Designing a minibinder against a bacterial N-acetyltransferase domain

A loop proline, its ring offering a small, rigid, nonpolar surface, was the most distinctive residue of this site. The target was a bacterial N-acetyltransferase domain-containing protein, and the binder was a helical miniprotein of 82 residues. Structures and outcomes alike were computed rather than measured, with each change judged from the predicted interface.

Target sequence: MTVEYTVIEKVPSAEAFCHLRVAAGMSPRPLEGARAGLPHSCYGVHILWQETPIAMGRIVGDGAINFDIVDVAVDPAHQGKGLGRLVMEKLVAWLDANAFDGAYVTLVADVPELYAKFGFESVRPESEGMARVWRTRSR

Starting binder: GRGLTLREYLEELYRIVARAKNRADQRELKMLLIDFMAIAKTAEQFEAAYELFEIIYYDLEEVSPEDIAEYLAALDKLERAL

Predicted complex (target, then binder):
Amino acid sequence: MTVEYTVIEKVPSAEAFCHLRVAAGMSPRPLEGARAGLPHSCYGVHILWQETPIAMGRIVGDGAINFDIVDVAVDPAHQGKGLGRLVMEKLVAWLDANAFDGAYVTLVADVPELYAKFGFESVRPESEGMARVWRTRSR
Amino acid sequence: GRGLTLREYLEELYRIVARAKNRADQRELKMLLIDFMAIAKTAEQFEAAYELFEIIYYDLEEVSPEDIAEYLAALDKLERAL
């Protein structure tokens, strides 16, 4: 039997989400924040390997005209198998079906080549991407 | 993941915290915590391990005595969850 992956068109649990981010080398999100925030996703997808989530991605936004693709991650043990592309195919299919014509969709790319295949381009020179990590408490 | 039990992971975490000094030690702790989280049996086990991971993630310099005390307090919480 070859490798079998199951696509689930929902966000993963908050624990699976948090674990997969850090397993993929991404910065952690507060677990309580994931519990509060994940249900507000417009759409989410995750991929199971032997019942364990090993890839994910989600869309946040207003449901109509402004969206961000966030949290695209693939467990390092499963990289190189097209799973990032599969996640993106699901996310883009959802946008094709649900976004109003002219909707603006953004992302911050750690792997620009993946997203370029789906038509995403740098916003330079017209604009810049800008970010700030919001801190409201002492460590 | 590697055939270790939750208790064996905890023992290794304590061993490393006892000698933690630098980024390599912090990286080793983070890797063990990721493995622990993968096999955690209860929400409490997951939460305690994740909390310690967050603390260590943001330490980018030398490990101070205050950091060690914080790591040990978080490990005590993790141990109580086993």

The proline was target P28, and binder Y50, E54, Y57 and Y58 gathered around it from helix 3. Further back along that helix, F46 lay against target E15, H19 and L31, and E47 formed a salt bridge with target R35. Binder F53 touched target V22, while helix 2 brought I34 and M37 to the target helix bearing H19, V22 and A23.

The first variant was F46I+E54L, and predicted binding was greatly diminished. Binder F46 had covered target E15, H19 and L31, and E54 had rested on target P28, but the variant could not be placed on the target with confidence. Isoleucine may have been too short to replace the ring, although the two substitutions were not separated. The starting sequence remained the working design.

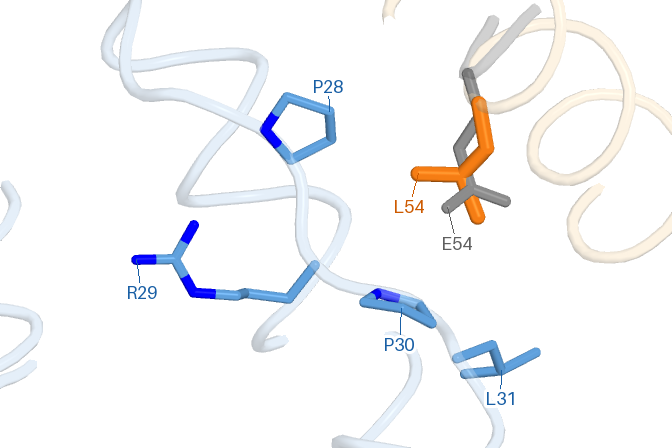
Binder E54L is shown near target P28, R29, P30 and L31, with the old side chain gray, the new one orange and the target's residues blue. In every panel, a dashed line is a polar contact in that particular model; the description keeps to bonds found in a majority of the models.

D59H, compared with the working design, produced tighter predicted binding. Position 59 sat in a binder loop, and neither aspartate nor histidine made a lasting contact with the target. The substitution removed a negative charge, but the contacts did not explain the gain. D59H was carried forward.

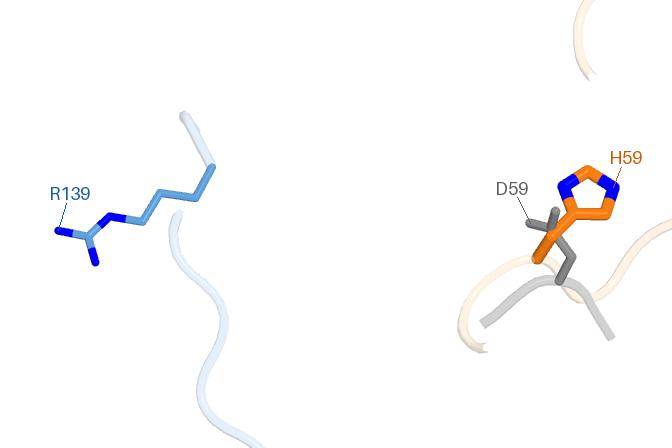
Binder D59H is shown with target R139.

The R19E variant lost a great deal of predicted affinity and was dropped. This position in binder helix 1 had no stable contact with the target before or after. Reversing a charge might have disturbed the binder's own fold or its overall electrostatics, but the interface offered no direct explanation.

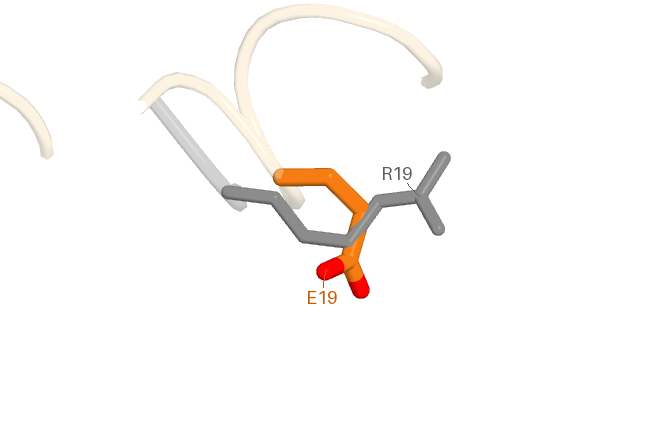
Binder R19E is shown, with no target residue near enough to draw.

A38G+E54Y was predicted to leave the binder holding the target more tightly. Position 38 in helix 2 only grazed target H19, whether alanine or glycine. Binder E54 had touched just P28, whereas Y54 lay along target P28, R29 and P30. A broad ring suits a proline-rich loop, making tyrosine the likelier contributor, though neither substitution was tested alone. Both were kept.

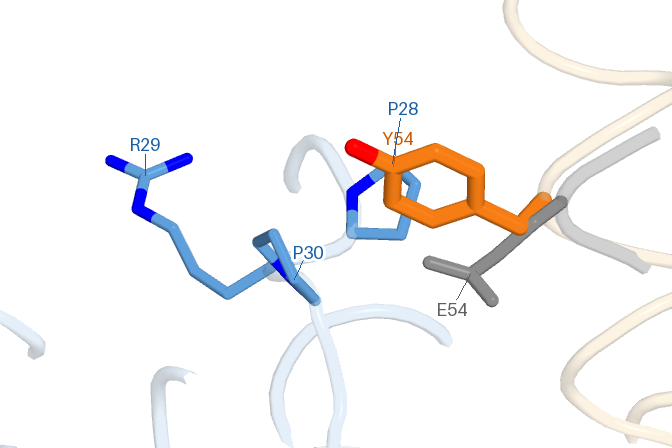
Binder E54Y is shown beside target P28, R29 and P30.

For M37R+F46N+Y58N, binding was expected to fall steeply. In the working design as it now stood, M37 lay on target H19, F46 on target E15 and H19, and Y58 both touched target P28 and hydrogen-bonded to its backbone. No reliable complex emerged for the variant, perhaps because polar side chains had replaced so much nonpolar surface. It was discarded.

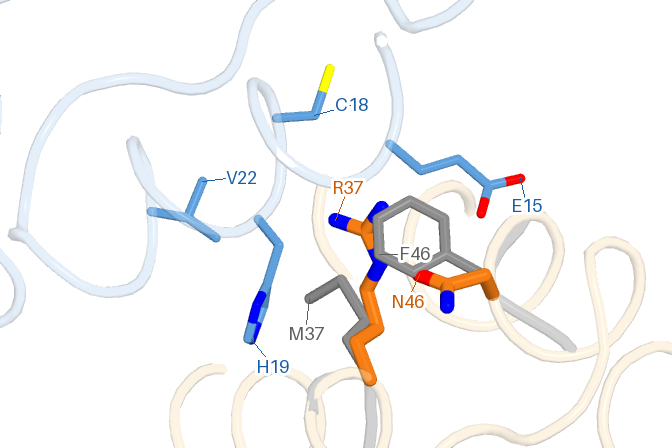
Binder M37R and F46N are overlaid on the earlier design's pose, near target E15, C18, H19 and V22.

The predicted outcome for E44A, against the working design, was a wash. Although position 44 belonged to binder helix 3, neither side chain engaged the target steadily. A residue can sit on the binding helix and still contribute little. E44 was retained.

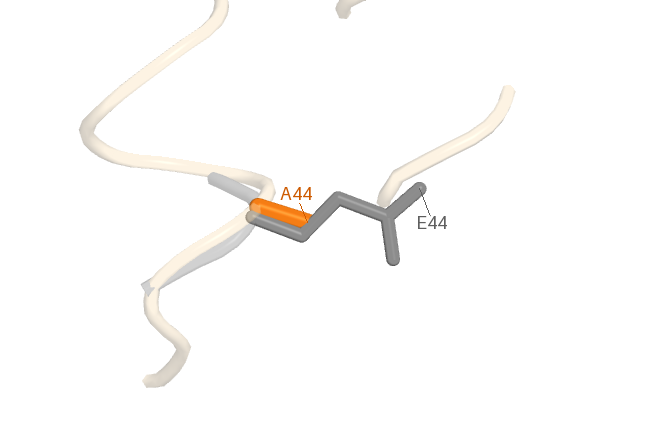
Binder E44A is shown, with no target residue within drawing range.

Next came G38Y+Y50D+Y58F, which sharply diminished predicted binding and was set aside. Binder Y50 had nestled among target C18, P28, R29 and L31, hydrogen-bonding to the R29 backbone. The variant had no dependable placement. Aspartate probably could not fill that space, but F58 also lacked the hydroxyl of tyrosine, and a bulky residue at 38 may have crowded target H19.

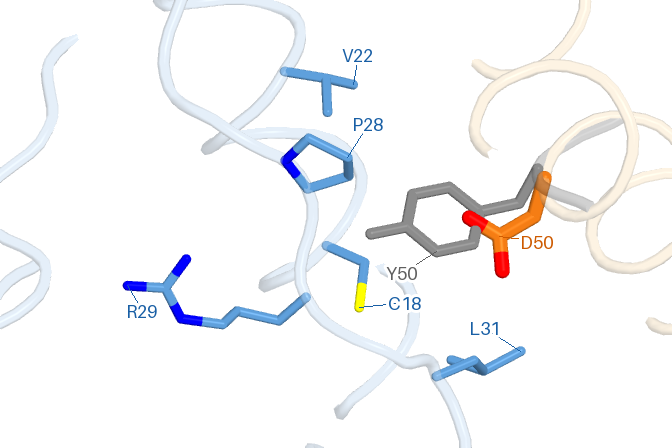
Binder Y50D is overlaid on the earlier design's pose, among target C18, V22, P28, R29 and L31.

M37K+E47D produced far looser predicted binding than the working design. Binder M37 had rested on target H19, while E47 had touched target L31 and paired with R35, despite the like charge of target E15 nearby. The new arrangement was uncertain. Aspartate keeps the charge but may have been too short for the salt bridge, and lysine put a charge where methionine had packed. Neither was kept.

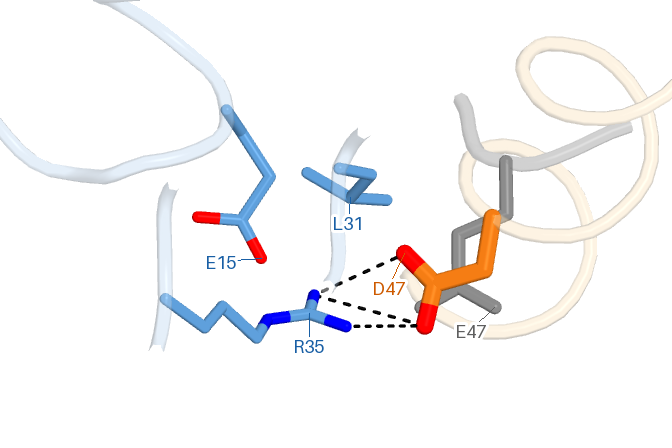
Binder E47D is shown with target E15, L31 and R35.

The M37L variant roughly kept its predicted affinity. Leucine lay against target H19 as methionine had, suggesting that another nonpolar side chain of similar size could do this job. With no clear advantage to the substitution, the working design kept M37.

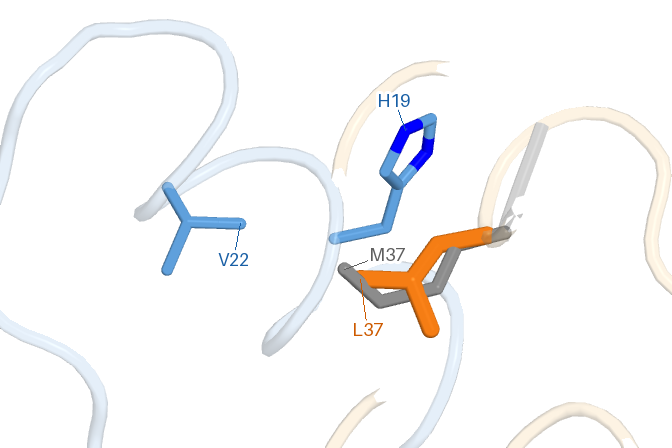
Binder M37L is shown beside target H19 and V22.

F46Q+Y57W was predicted to leave the binder holding the target far less tightly, and was rejected. Binder F46 had covered target E15 and H19, and Y57 had leaned on target S27 and P28. The variant's contacts could not be assigned with confidence. Glutamine removed an aromatic face and tryptophan enlarged one, so either lost packing or crowding could have been responsible.

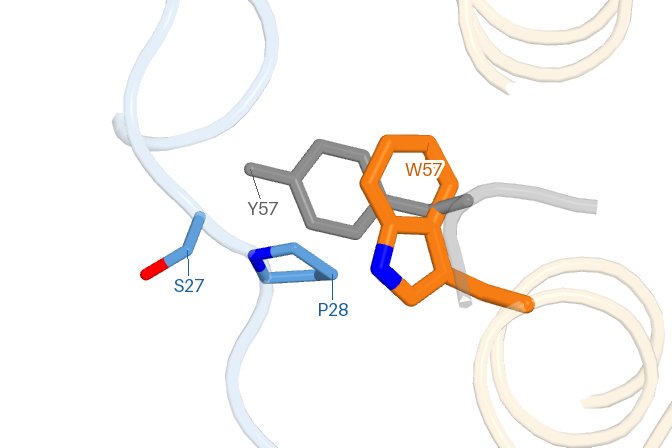
Binder Y57W is shown next to target S27 and P28.

For F46E+F53K+Y58R, binding was expected to drop severely. Charged side chains replaced rings along helix 3, including F53, which had touched target V22 and P28, and no convincing complex remained. Burying a charge is costly without a partner, and glutamate at 46 might also have repelled target E15. The working design was unchanged.

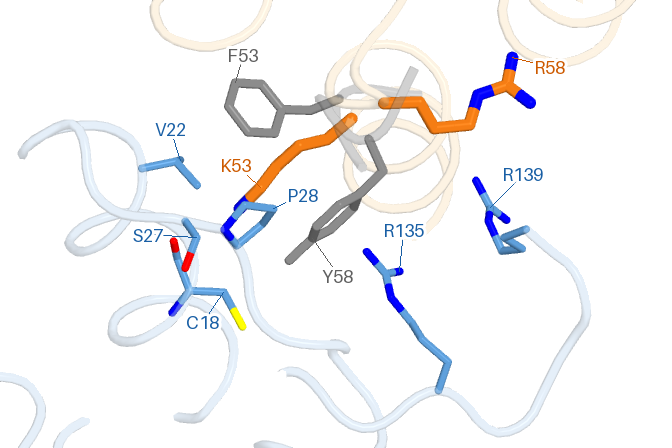
Binder F53K and Y58R are overlaid on the earlier design's pose, with target C18, V22, S27, P28, R135 and R139.

The computed outcome for M37T+Y50I+Y58E was a large loss, and the variant was abandoned. The original residues had contacted target H19 and the region around P28, but their replacements could not be located reliably. Threonine and isoleucine have less reach than the residues they replaced, and both tyrosine hydroxyls were gone, so packing and backbone hydrogen bonds plausibly suffered together.

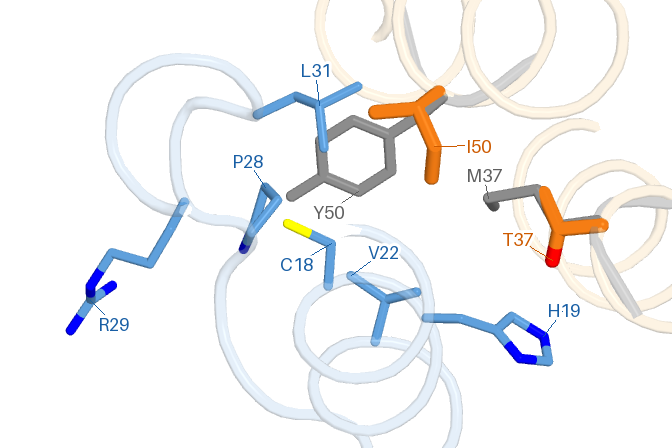
Binder Y50I and M37T are overlaid on the earlier design's pose, near target C18, H19, V22, P28, R29 and L31.

With I34Q+F46N+Y57F, predicted binding was heavily diminished. Binder I34 had sat against target V22 and A23, with a backbone hydrogen bond to target H19. The variant found no well-defined position. Polar amides at 34 and 46 probably suited these packing roles poorly, while the milder Y57F could not be judged in their company. None was adopted.

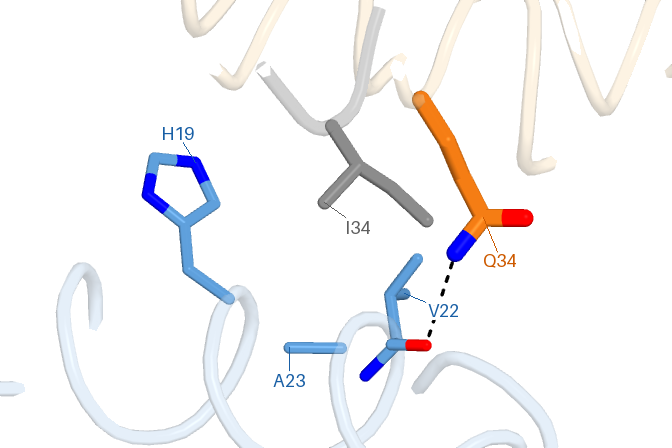
Binder I34Q is shown with target H19, V22 and A23.

F53V+I55V, set against the working design, produced looser predicted binding. Binder F53 had spanned target V22 and P28, whereas valine reached only V22. Position 55 had no persistent target contact in either form. The lost reach to the proline was a plausible cause, though an effect of I55V within the binder could not be excluded. The pair was not kept.

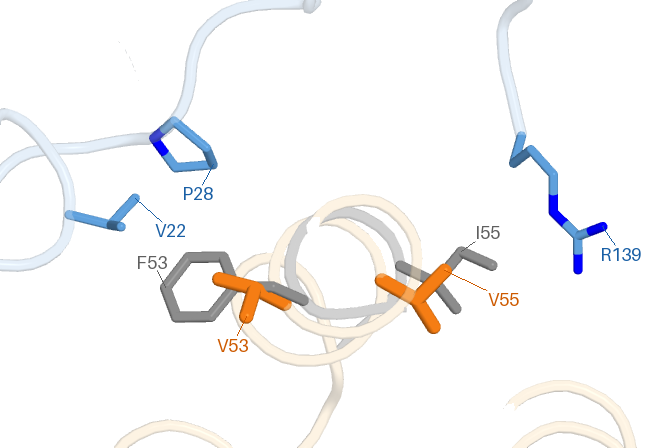
Binder F53V and I55V are shown with target V22, P28 and R139.

The F46N+Y58K variant lost much of its predicted affinity and was dropped. It gave up the ring over target E15 and H19 along with the tyrosine bonded to the target P28 backbone, and no trustworthy complex resulted. These residues lay toward opposite ends of the binding face of helix 3, so both ends may have loosened.

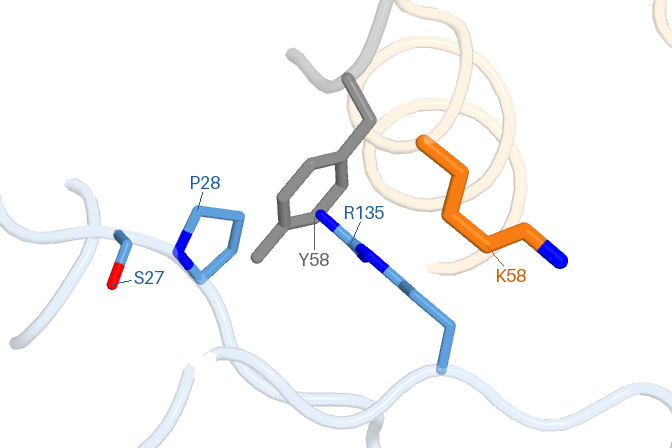
Binder Y58K is shown near target S27, P28 and R135.

L6R+A43S+A74I was predicted to leave the binder gripping the target more tightly. Binder A43, in helix 3, had only brushed target E15, whereas serine hydrogen-bonded to it, a small hydroxyl being a good partner for a carboxylate. Positions 6 and 74, in helices 1 and 4, made no steady target contact before or after.

Elsewhere, binder M37 gained contact with target V22 and F46 regained target L31, while binder E47 came near the like charge of target E32. The new hydrogen bond was the most direct explanation, but the other substitutions may have adjusted how the helices sat. All three entered the working design.

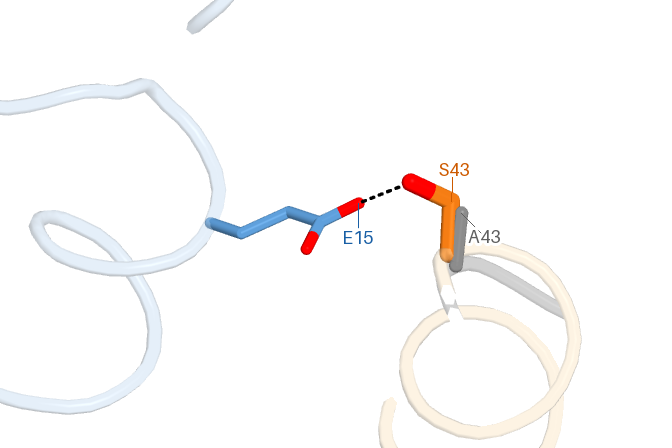
Binder A43S is shown beside target E15.

For F46Y+Y50N+Y54L, binding was expected to fall a long way. The original rings had covered a strip from target E15 and H19 to the loop at P28, R29 and P30, and the variant's placement was unresolved. Asparagine and leucine probably covered the loop less well, and the added hydroxyl at 46 could not be assessed separately. The variant was discarded.

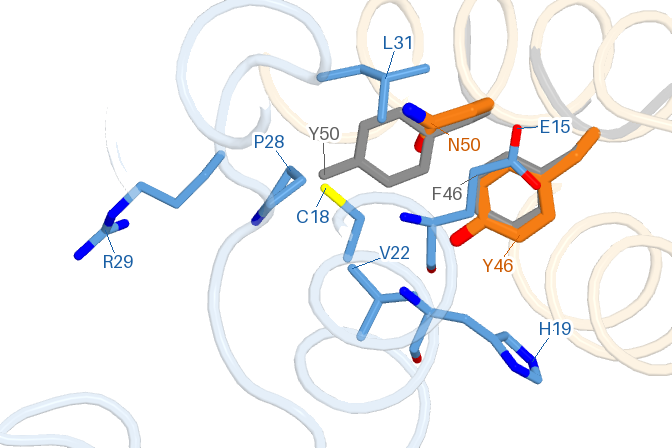
Binder Y50N and F46Y are overlaid on the earlier design's pose, with target E15, C18, H19, V22, P28, R29 and L31.

The modelled outcome for G38Y+F46K+Y50F, relative to the working design, was a heavy loss. No secure binding arrangement was found. Phenylalanine at 50 preserved the ring but lacked the hydroxyl to bond with the target R29 backbone. This did not prove the hydroxyl essential, since lysine at 46 or added bulk at 38, both near target H19, could also have caused the loss. None was carried forward.

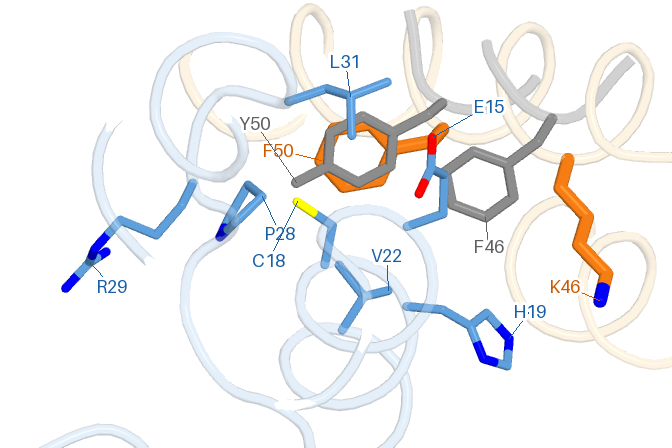
Binder Y50F and F46K are shown with target E15, C18, H19, V22, P28, R29 and L31.

Y50K+Y58F was also examined, and predicted binding was greatly diminished. Both tyrosines had hydrogen-bonded to the target loop's backbone, and without them the binder could not be confidently positioned. Lysine was probably a poor fit among target C18, P28 and L31, although the missing hydroxyl at 58 may have contributed. The working design stood.

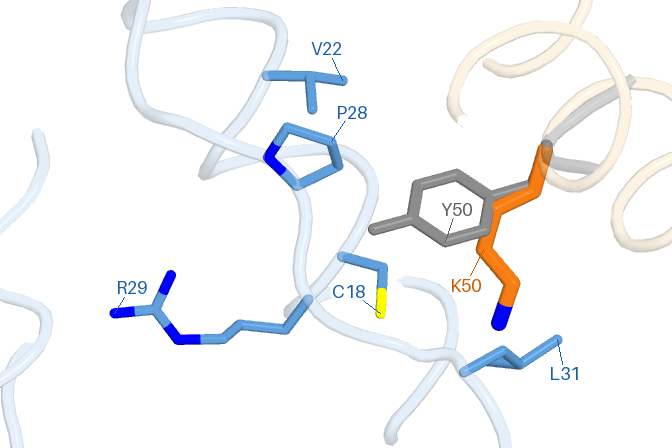
Binder Y50K is overlaid on the earlier design's pose, among target C18, V22, P28, R29 and L31.

The best design overall carried L6R+A38G+A43S+E54Y+D59H+A74I. Its predicted binding was far better than that of the starting binder, and its interface was modelled with confidence.

Final binder: GRGLTRREYLEELYRIVARAKNRADQRELKMLLIDFMGIAKTSEQFEAAYELFYIIYYHLEEVSPEDIAEYLAILDKLERAL

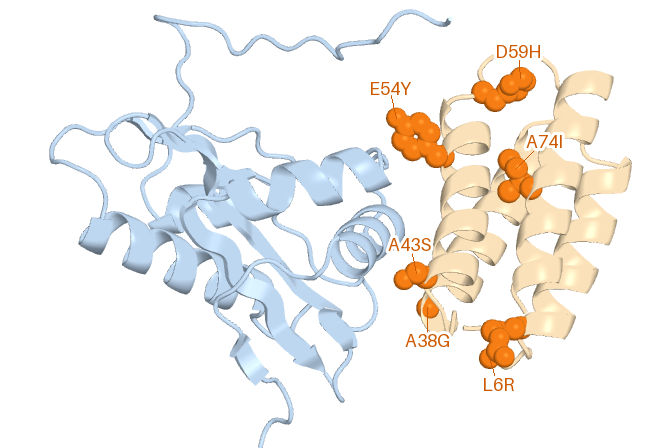
The whole final complex is shown with the target pale blue, the binder pale orange and the side chains that differ from the start as orange spheres.

Taken together, the predictions favored an aromatic face wrapped around target P28. Binder Y50 and Y58 supplied rings and hydrogen bonds to the loop backbone, F53 bridged target V22 and P28, Y54 extended along the loop to target P30, and Y57 covered target S27 and P28. Against the target helix bearing H19, they favored nonpolar packing from binder I34, F46 and either methionine or leucine at 37, with a small residue at 38. At the polar edge, the favored design paired binder S43 with target E15 and binder E47 with target R35.

The predictions disfavored variants that traded the interface rings for smaller or charged side chains, put polar residues at binder 34 or 37, added bulk at 38 or shortened E47. Every variant that altered F46 or Y50 fared far worse, but each carried other substitutions, so the evidence supported preserving the face as a whole more firmly than any one residue. Positions without steady target contact mattered too: the predictions favored histidine over aspartate at binder 59 and strongly disfavored replacing binder R19 with glutamate.